Designing a nanobody against a molybdopterin synthase catalytic subunit

How can a binder grip a surface where charged and nonpolar side chains lie side by side? Our target, the molybdopterin synthase catalytic subunit of Thermosulfidibacter takaii, poses this problem. Along one helix, basic R94 and K103 and acidic E95, D96 and E106 flank nonpolar I98 and P99, while nearby loops supply H63, P64 and R92. Covering a nonpolar patch releases water favorably, but covering a charge is costly unless it finds a partner.

Target sequence: MITSVDRLIQEVTHSSDLDNLGMILIHKGIVRGKSRSGESIKALEVRCDPEKIEELEQQFSTHPGIEFVKVIVNTGKLQVGDEIMSIVVAGRFREDVIPTFQKLLELVKQNIEEKEIT

Starting nanobody (VHH): QVQLQESGGGLVQPGGSLRLSCSASGSISSIDFLGWYRQALGKQRELVANINTDGETGYIDSVKGRFTISRDNAKNMVYLQMNSLKPEDTAVYFCNAYGLVSPDSIGVEDYWGQGTQVTVSS

Structure prediction before any mutation:
């Protein structure tokens, strides 16, 4: 299942101060059909600590210049083409949003365990 | 290139205070945020606090009310005043600077100091 981008954008605009909403970034991780070594992937097993993901979401929601943060991680056995995760960061200026997004993505990825099933 | 140098770490008793300092030098015009991360033994590095060029701040919940981040833009310094220290605050504290490579870029510059040890022992 892939989370609707239009729904995510609506959540951002409904919960944000529009005077401070100049940028929305959305990242979607998708299960590839091939590994980095070129082997066919049949499925991906994904695990994470949902409390740690929620902590990261809260931490970055109070980041200066940020209006909205949402992190969705789909756990369990995922098929090729399935969404692994969605990360939304929205806020005031490019210099607030882009670096914050990259930091959050890095930390979220460090808290997700993936096992390719070939 | 930006170089970051931390100072002010050390050993302190529970309830004590420390003030960390970080100096930034080099090509600093692209730096949008200065901040502090920490890494306890066996743990992942975590955000502690950050501050932008306008002085707006963010803190993780576990340090709110005890830690204060501040900056001196003229000197390119960032400080972390740590009060009411607890054993759980024991970690290596890293100064971090990040921002856009340029106003028109999607590239991010990300710089780290070498870290300073803070130890709170009962």
């Amino acid at each position: 299942m892939i989370t609707s981008v239009d729904r995510l954008i609506q959540e951002v605009t409904h919960s944000s101060d529009l005077d401070n909403l100049g940028m929305i970034l959305i990242h979607k991780g998708i299960v590839r059909g091939k590994s980095r070594s070129g082997e066919s992937i049949k499925a991906l097993e994904v695990r994470c600590d949902p409390e740690k993901i929620e902590e990261l979401e809260q931490q970055f929601s109070t980041h200066p210049g940020i209006e909205f943060v949402k992190v969705i991680v789909n756990t369990g056995k995922l098929q090729v083409g399935d969404e692994i995760m969605s990360i939304v960061v929205a806020g005031r200026f490019r210099e607030d949003v882009i670096p914050t997004f990259q930091k959050l993505l890095e930390l979220v990825k460090q808290n997700i365990e993936e096992k390719e099933i070939t | 290139q930006v170089q970051l140098q931390e100072s002010g770490g050390g050993l302190v008793q529970p309830g004590g205070s420390l003030r960390l300092s970080c100096s930034a030098s080099g090509s600093i015009s692209s730096i949008d945020f200065l901040g502090w991360y920490r890494q306890a033994l066996g743990k992942q590095r975590e955000l502690v606090a950050n501050i932008n060029t306008d002085g707006e701040t963010g803190y993780i919940d576990s340090v709110k009310g005890r830690f204060t981040i501040s900056r001196d833009n003229a000197k390119n310094m960032v400080y972390l005043q740590m009060n009411s220290l607890k054993p759980e605050d024991t970690a290596v504290y890293f100064c971090n600077a990040y921002g856009l490579v340029s106003p028109d870029s999607i590239g991010v510059e990300d710089y780290w100091g070498q870290g300073t040890q803070v130890t709170v022992s009962s």

All structures and binding outcomes here are computed, and none has been measured. Residues are numbered sequentially along each chain, not by an antibody scheme. Substitutions are always in the binder, and each mutant is made from and compared with the working design, the best one so far.

1. D110Q removes a charge from CDR3. The binder's D110 forms a salt bridge with target K103 but also lies near the like charge of target E106. Computed binding goes down, and the mutant has no reliable placement on the target. Glutamine should relieve the repulsion, but the salt bridge is apparently worth more. We keep D110.

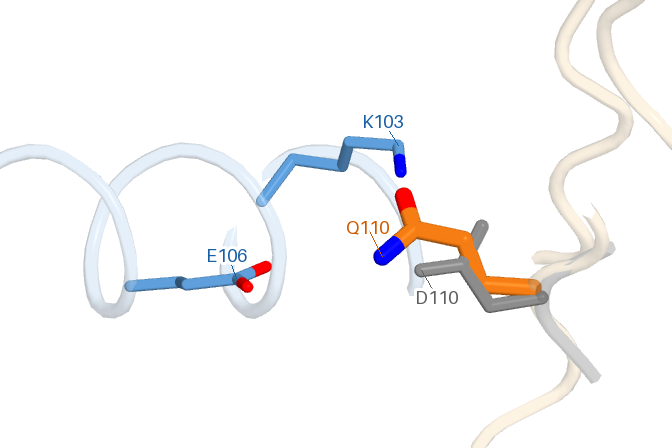
D110Q beside target K103 and E106, with the old side chain gray, the new one orange and target residues blue. Here and below, any dashes link polar atoms that lie close in one sampled model; the description keeps to bonds found in a majority of the models.

2. S105T adds a methyl group in CDR3, where S105 makes a backbone hydrogen bond with target R94. The mutant is predicted to bind worse, and its position on the target becomes uncertain. Threonine branches at the beta carbon, which restricts backbone angles and may disturb the loop shape that this bond needs. Serine stays.

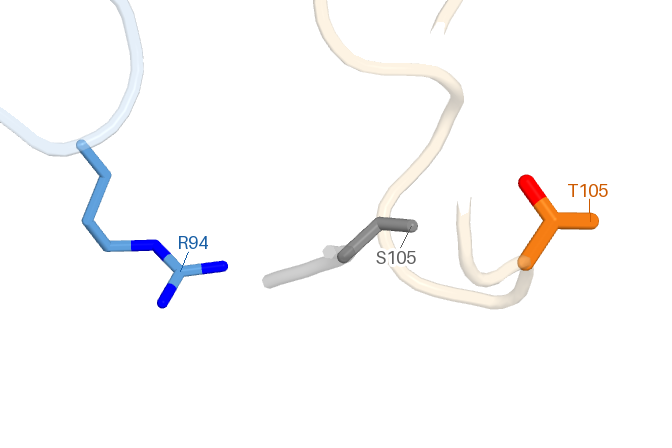
S105T beside target R94.

3. Y98Q replaces a CDR3 aromatic ring with a flexible amide. Y98 donates or accepts a hydrogen bond at target H63 and rests against target P99 and K103. This mutant underperforms in silico, with no dependable model of the complex. Glutamine can still hydrogen-bond, but it probably offers too little nonpolar surface to the proline ring and the lysine's carbon chain. The substitution is dropped.

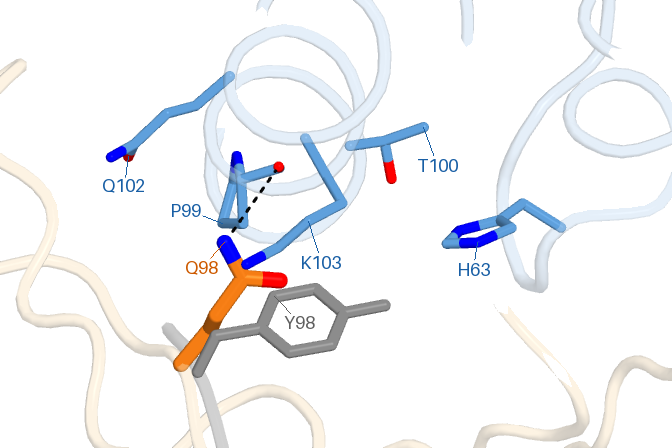
Y98Q among target H63, P99, T100, Q102 and K103.

4. G58E puts an acidic side chain into CDR2, at a glycine that only grazes target T62 and P64. Computed binding falls, and the binding mode is left unresolved. There may be little room here for a side chain, or the backbone may need glycine's freedom. G58 remains.

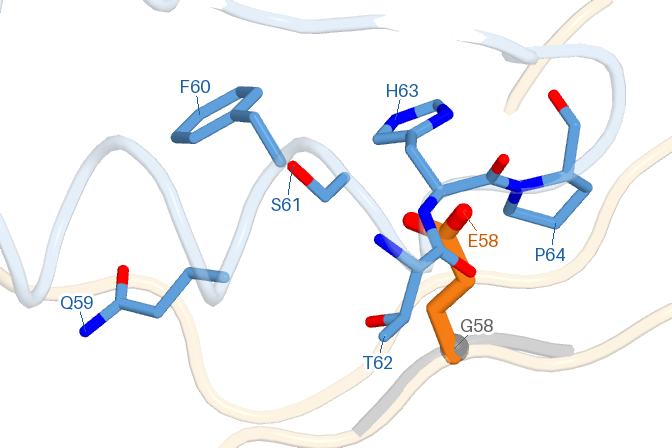
G58E beside the target stretch from Q59 to P64.

5. L100I moves a branch point within a CDR3 side chain. L100 nestles among target R94, E95, I98 and P99. The mutant is predicted to bind worse and cannot be placed with confidence. Because the two isomers are alike in size and hydrophobicity, shape is the likely cause: branching nearer the backbone may spoil the fit against the helix. We retain leucine.

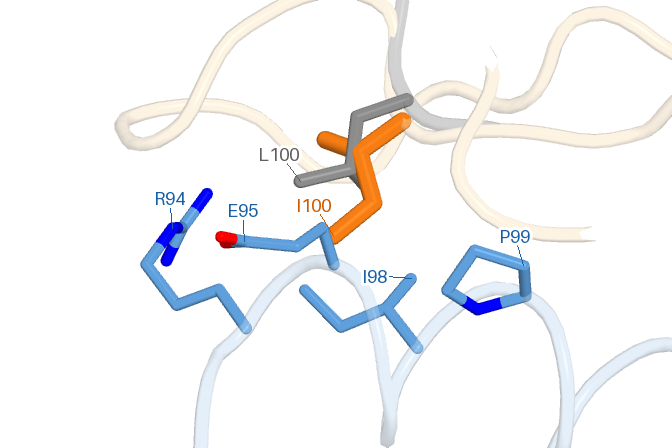
L100I among target R94, E95, I98 and P99.

6. G58L offers a nonpolar side chain at the CDR2 glycine that skims target T62 and P64. It underperforms in silico, and no trustworthy arrangement of the two proteins emerges. With both glutamate and leucine disfavored, crowding or backbone strain is a better explanation than charge alone. The working design is unchanged.

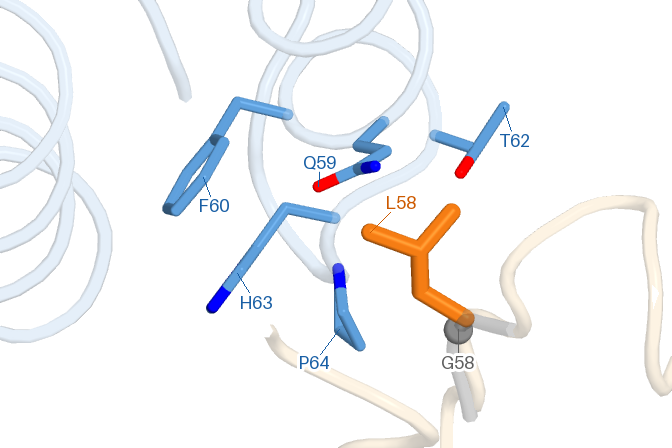
G58L near target Q59, F60, T62, H63 and P64.

7. T53S removes a methyl group from a CDR2 residue that has no persistent contact with the target. Computed binding goes up. S53 makes no lasting contact either, and elsewhere the framework residue Q44 loses its packing and backbone hydrogen bond with target Q110. These contacts do not explain the gain, although a subtle effect on CDR2 conformation is possible. The T53S mutant becomes the working design.

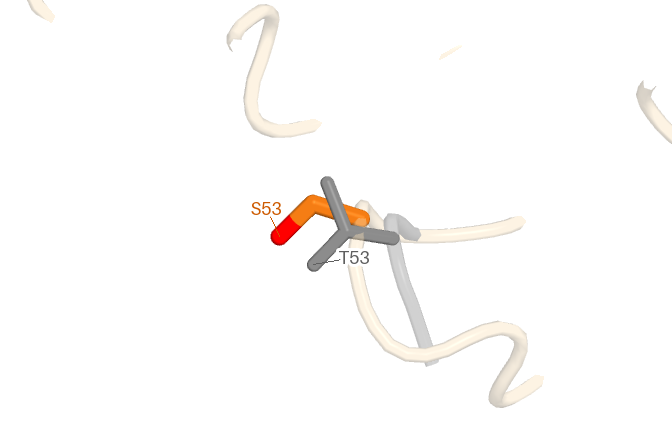
T53S, with no target residue close enough to be drawn.

8. F33T exchanges a CDR1 ring for a small polar side chain. In the working design, F33 lies against target P64 and D96. The mutant is predicted to bind far worse, with no settled position on the target. Phenylalanine spans the gap between a target loop and the helix, and threonine is probably too short and too polar to fill it. F33 is kept.

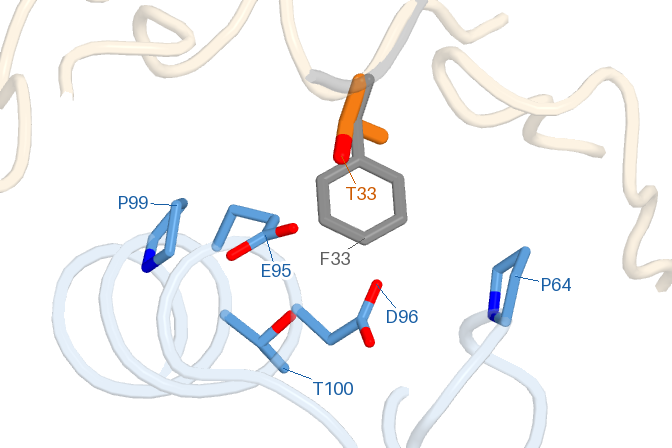
F33T near target P64, E95, D96, P99 and T100.

9. I106V shortens a CDR3 side chain by one carbon. I106 makes only glancing contact with target R94 and I98. Computed binding is essentially unchanged. Valine brushes the same residues just as lightly, which suggests that the missing carbon contributes little at this edge of the interface. With nothing gained, the working design keeps isoleucine.

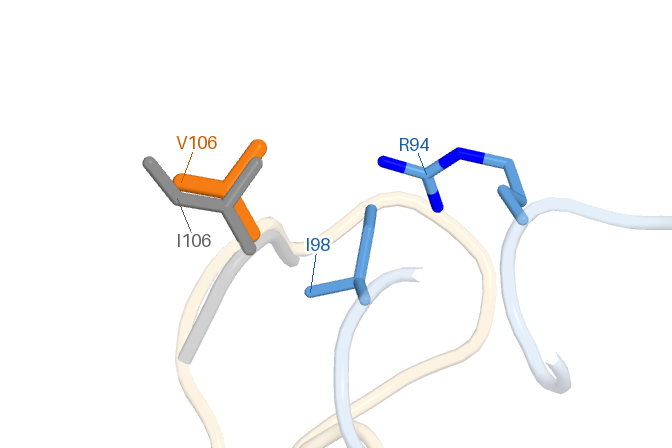
I106V beside target R94 and I98.

10. Y98D introduces a short acid in place of the tyrosine, which now both hydrogen-bonds to and leans on target H63, besides covering target P99 and K103. Computed binding goes down sharply, and the model gives no reliable complex. Although a lysine is nearby, aspartate removes nonpolar surface and would probably be stripped of water against P99 without adequate compensation. It is not carried forward.

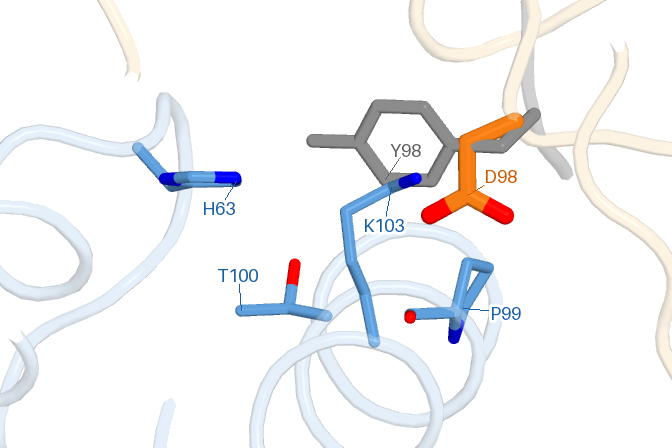
Y98D among target H63, P99, T100 and K103.

11. G58E returns, this time alongside S53. The binder's glycine still has only slight contact with target T62 and P64. The mutant underperforms in silico by a wide margin, again without a credible placement. The change at nearby position 53 does not appear to have made this spot any more tolerant of a side chain, so glycine stays.

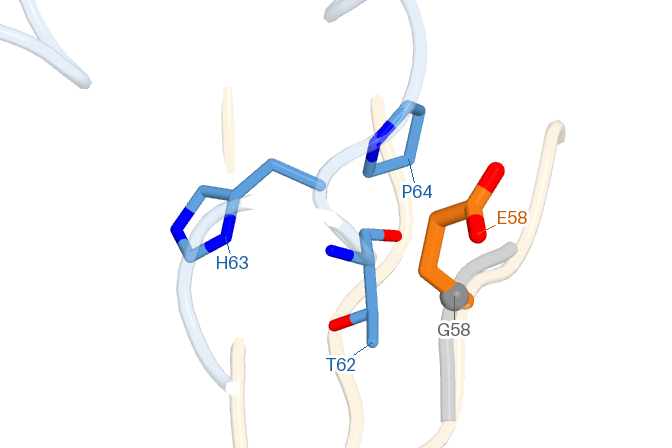
G58E, in the design carrying S53, beside target T62, H63 and P64.

12. Y98E tries a longer acid where the binder's tyrosine meets target H63, P99 and K103. It is predicted to bind much worse, and its orientation on the target is uncertain. Extra reach toward the lysine brings no rescue. Taken together, glutamine, aspartate and glutamate suggest that this position needs hydrocarbon surface more than a polar or charged partner for K103. The substitution is discarded.

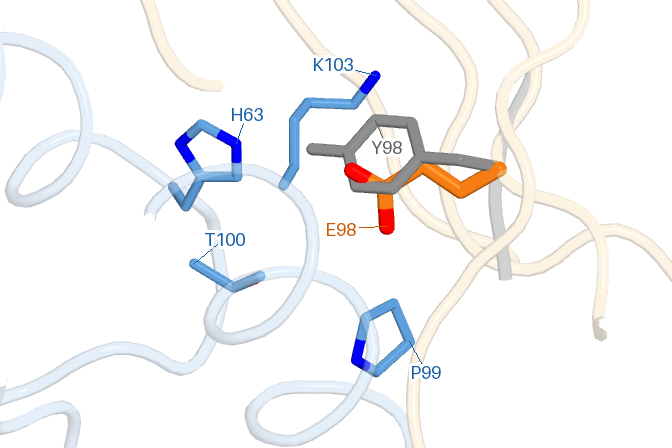
Y98E among target H63, P99, T100 and K103.

13. V108Y places a large aromatic side chain in CDR3, where the compact V108 sits against target I98, P99 and Q102. Computed binding drops steeply, and no convincing binding mode is found. A plausible reading is that valine already fills the available space, so a ring would push the loop away from the helix. We keep V108.

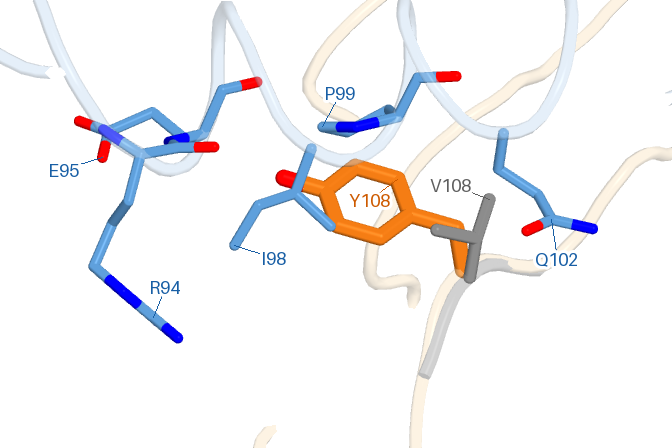
V108Y near target R94, E95, I98, P99 and Q102.

14. N50G deletes a side chain at the start of CDR2. N50 hydrogen-bonds to target H63 and is in close contact with both H63 and P64. The mutant underperforms in silico and lacks a well-defined position on the target. Glycine can supply neither the amide nor its packing, and it may also loosen the binder's strand. These effects cannot be separated here, and N50 stays.

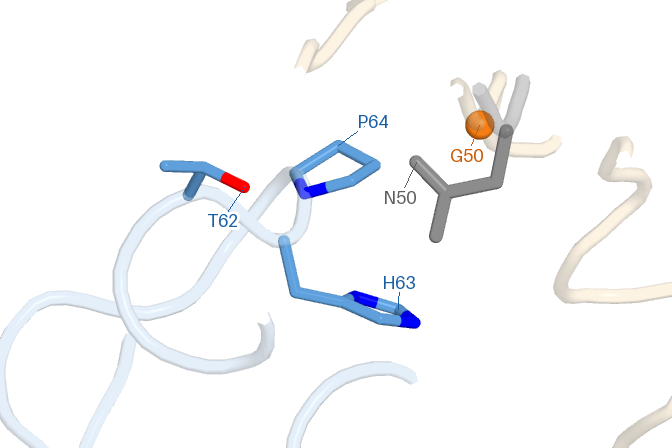
N50G beside target T62, H63 and P64.

15. D32R reverses a charge in CDR1, where the binder's D32 lies against target E95. Computed binding goes up substantially. R32 keeps the contact with E95 and forms a salt bridge with target D96, though it also comes near the positive charge of target R92. Its neighbor in the binder, F33, trades contact with target P64 for contact with H63. The likely explanation is that an acid facing an acidic patch has given way to a complementary charge, a benefit that outweighs repulsion from R92. The working design is now T53S/D32R.

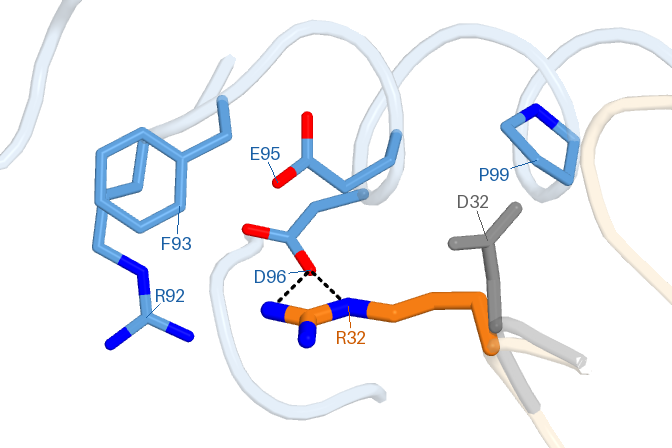
D32R near target R92, F93, E95, D96 and P99.

16. V108E puts a carboxylate where the binder's valine covers target I98, P99 and Q102. This mutant is predicted to bind far worse. E108 holds no stable contact with the target, and the binder's L100 loses its contacts with target E95, I98 and P99. The binder's F33 gains contact with target P99, and its D104 forms a salt bridge with target R94, but these do not make up the loss. The charge probably avoids the nonpolar patch and disturbs the neighboring part of CDR3 as it does so. Valine is retained.

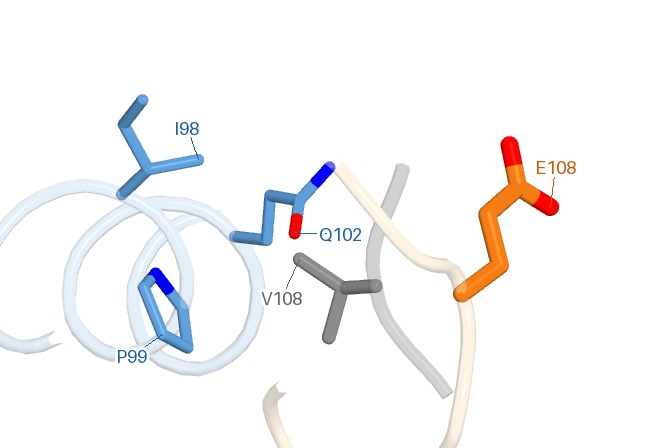
V108E beside target I98, P99 and Q102.

17. Y98W enlarges the ring system and removes the hydroxyl. The binder's Y98 currently has a hydrogen bond with target H63 and lies across target P99 and K103. Computed binding goes down by a large amount. W98 still touches H63, P99 and K103, but the hydrogen bond is gone, and the binder's F33 loses its contact with H63. The bulky indole may crowd this part of the interface, so touching the same residues need not mean fitting them well. We set this mutant aside.

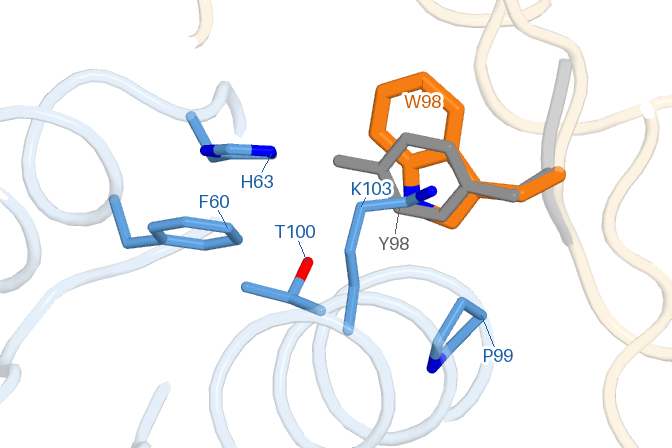
Y98W among target F60, H63, P99, T100 and K103.

18. Y98L substitutes a smaller, aliphatic side chain for the tyrosine that hydrogen-bonds to target H63 and covers target P99 and K103. The mutant outperforms the working design in silico. L98 keeps the packing against P99 and K103 and gives up the bond to H63. Elsewhere in the binder, F33 regains contact with target P64, N50 moves its hydrogen bond from target H63 to T62, and N96 loses its hydrogen bond to target K103. Since both leucine and tryptophan lack tyrosine's bond to H63, that loss alone is unlikely to explain the tryptophan result. Leucine seems to supply the nonpolar surface that the polar substitutions lack while leaving its neighbors room to settle. Y98L joins the working design.

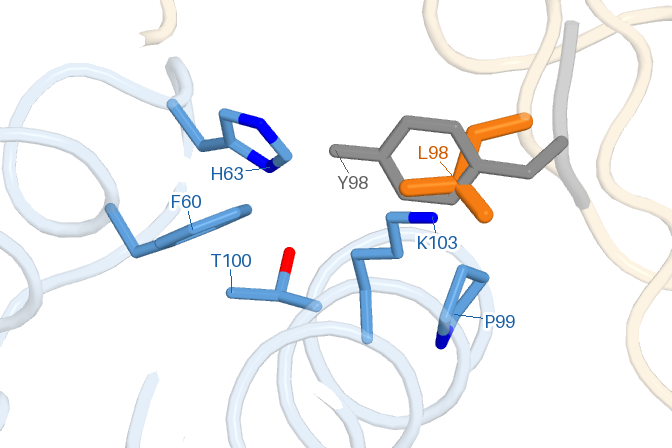
Y98L among target F60, H63, P99, T100 and K103.

The best design overall is D32R/T53S/Y98L. It is predicted to bind far better than the starting nanobody, and its interface is modelled with confidence.

Final sequence: QVQLQESGGGLVQPGGSLRLSCSASGSISSIRFLGWYRQALGKQRELVANINSDGETGYIDSVKGRFTISRDNAKNMVYLQMNSLKPEDTAVYFCNALGLVSPDSIGVEDYWGQGTQVTVSS

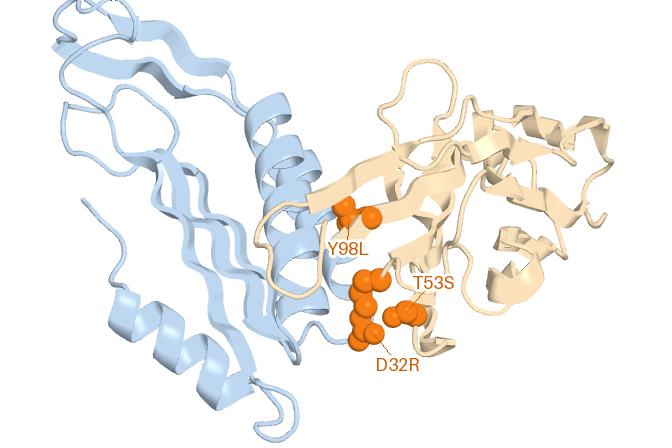
The final complex, with the target pale blue, the binder pale orange and the side chains changed from the start shown as orange spheres.

What does this target want from a binder? The predictions favor closely fitted nonpolar side chains over target I98, P99 and the carbon chain of K103: leucine at binder positions 98 and 100, and valine at 108. They also favor F33 bridging target H63, P64 and D96.

Around this core, the predictions favor matched charges, with the binder's R32 facing target E95 and D96 and its D110 paired with target K103, even though each has a like charge nearby. They support keeping N50 against target T62 and H63, and S105 for its backbone hydrogen bond with target R94. Serine is preferred to threonine at binder position 53 for unclear reasons, while 106 accepts isoleucine or valine. The binder's E56 salt bridge with target R92 and the contacts of framework residues Q44, L47 and I60 appear in the final model, but these positions remain untested.

The substitutions to avoid, by these predictions, are acids at binder positions 98 and 108, glutamine at 98 or 110, oversized rings at 98 and 108, beta branching at 100 and 105, added side chains at G58, and small replacements for F33 or N50.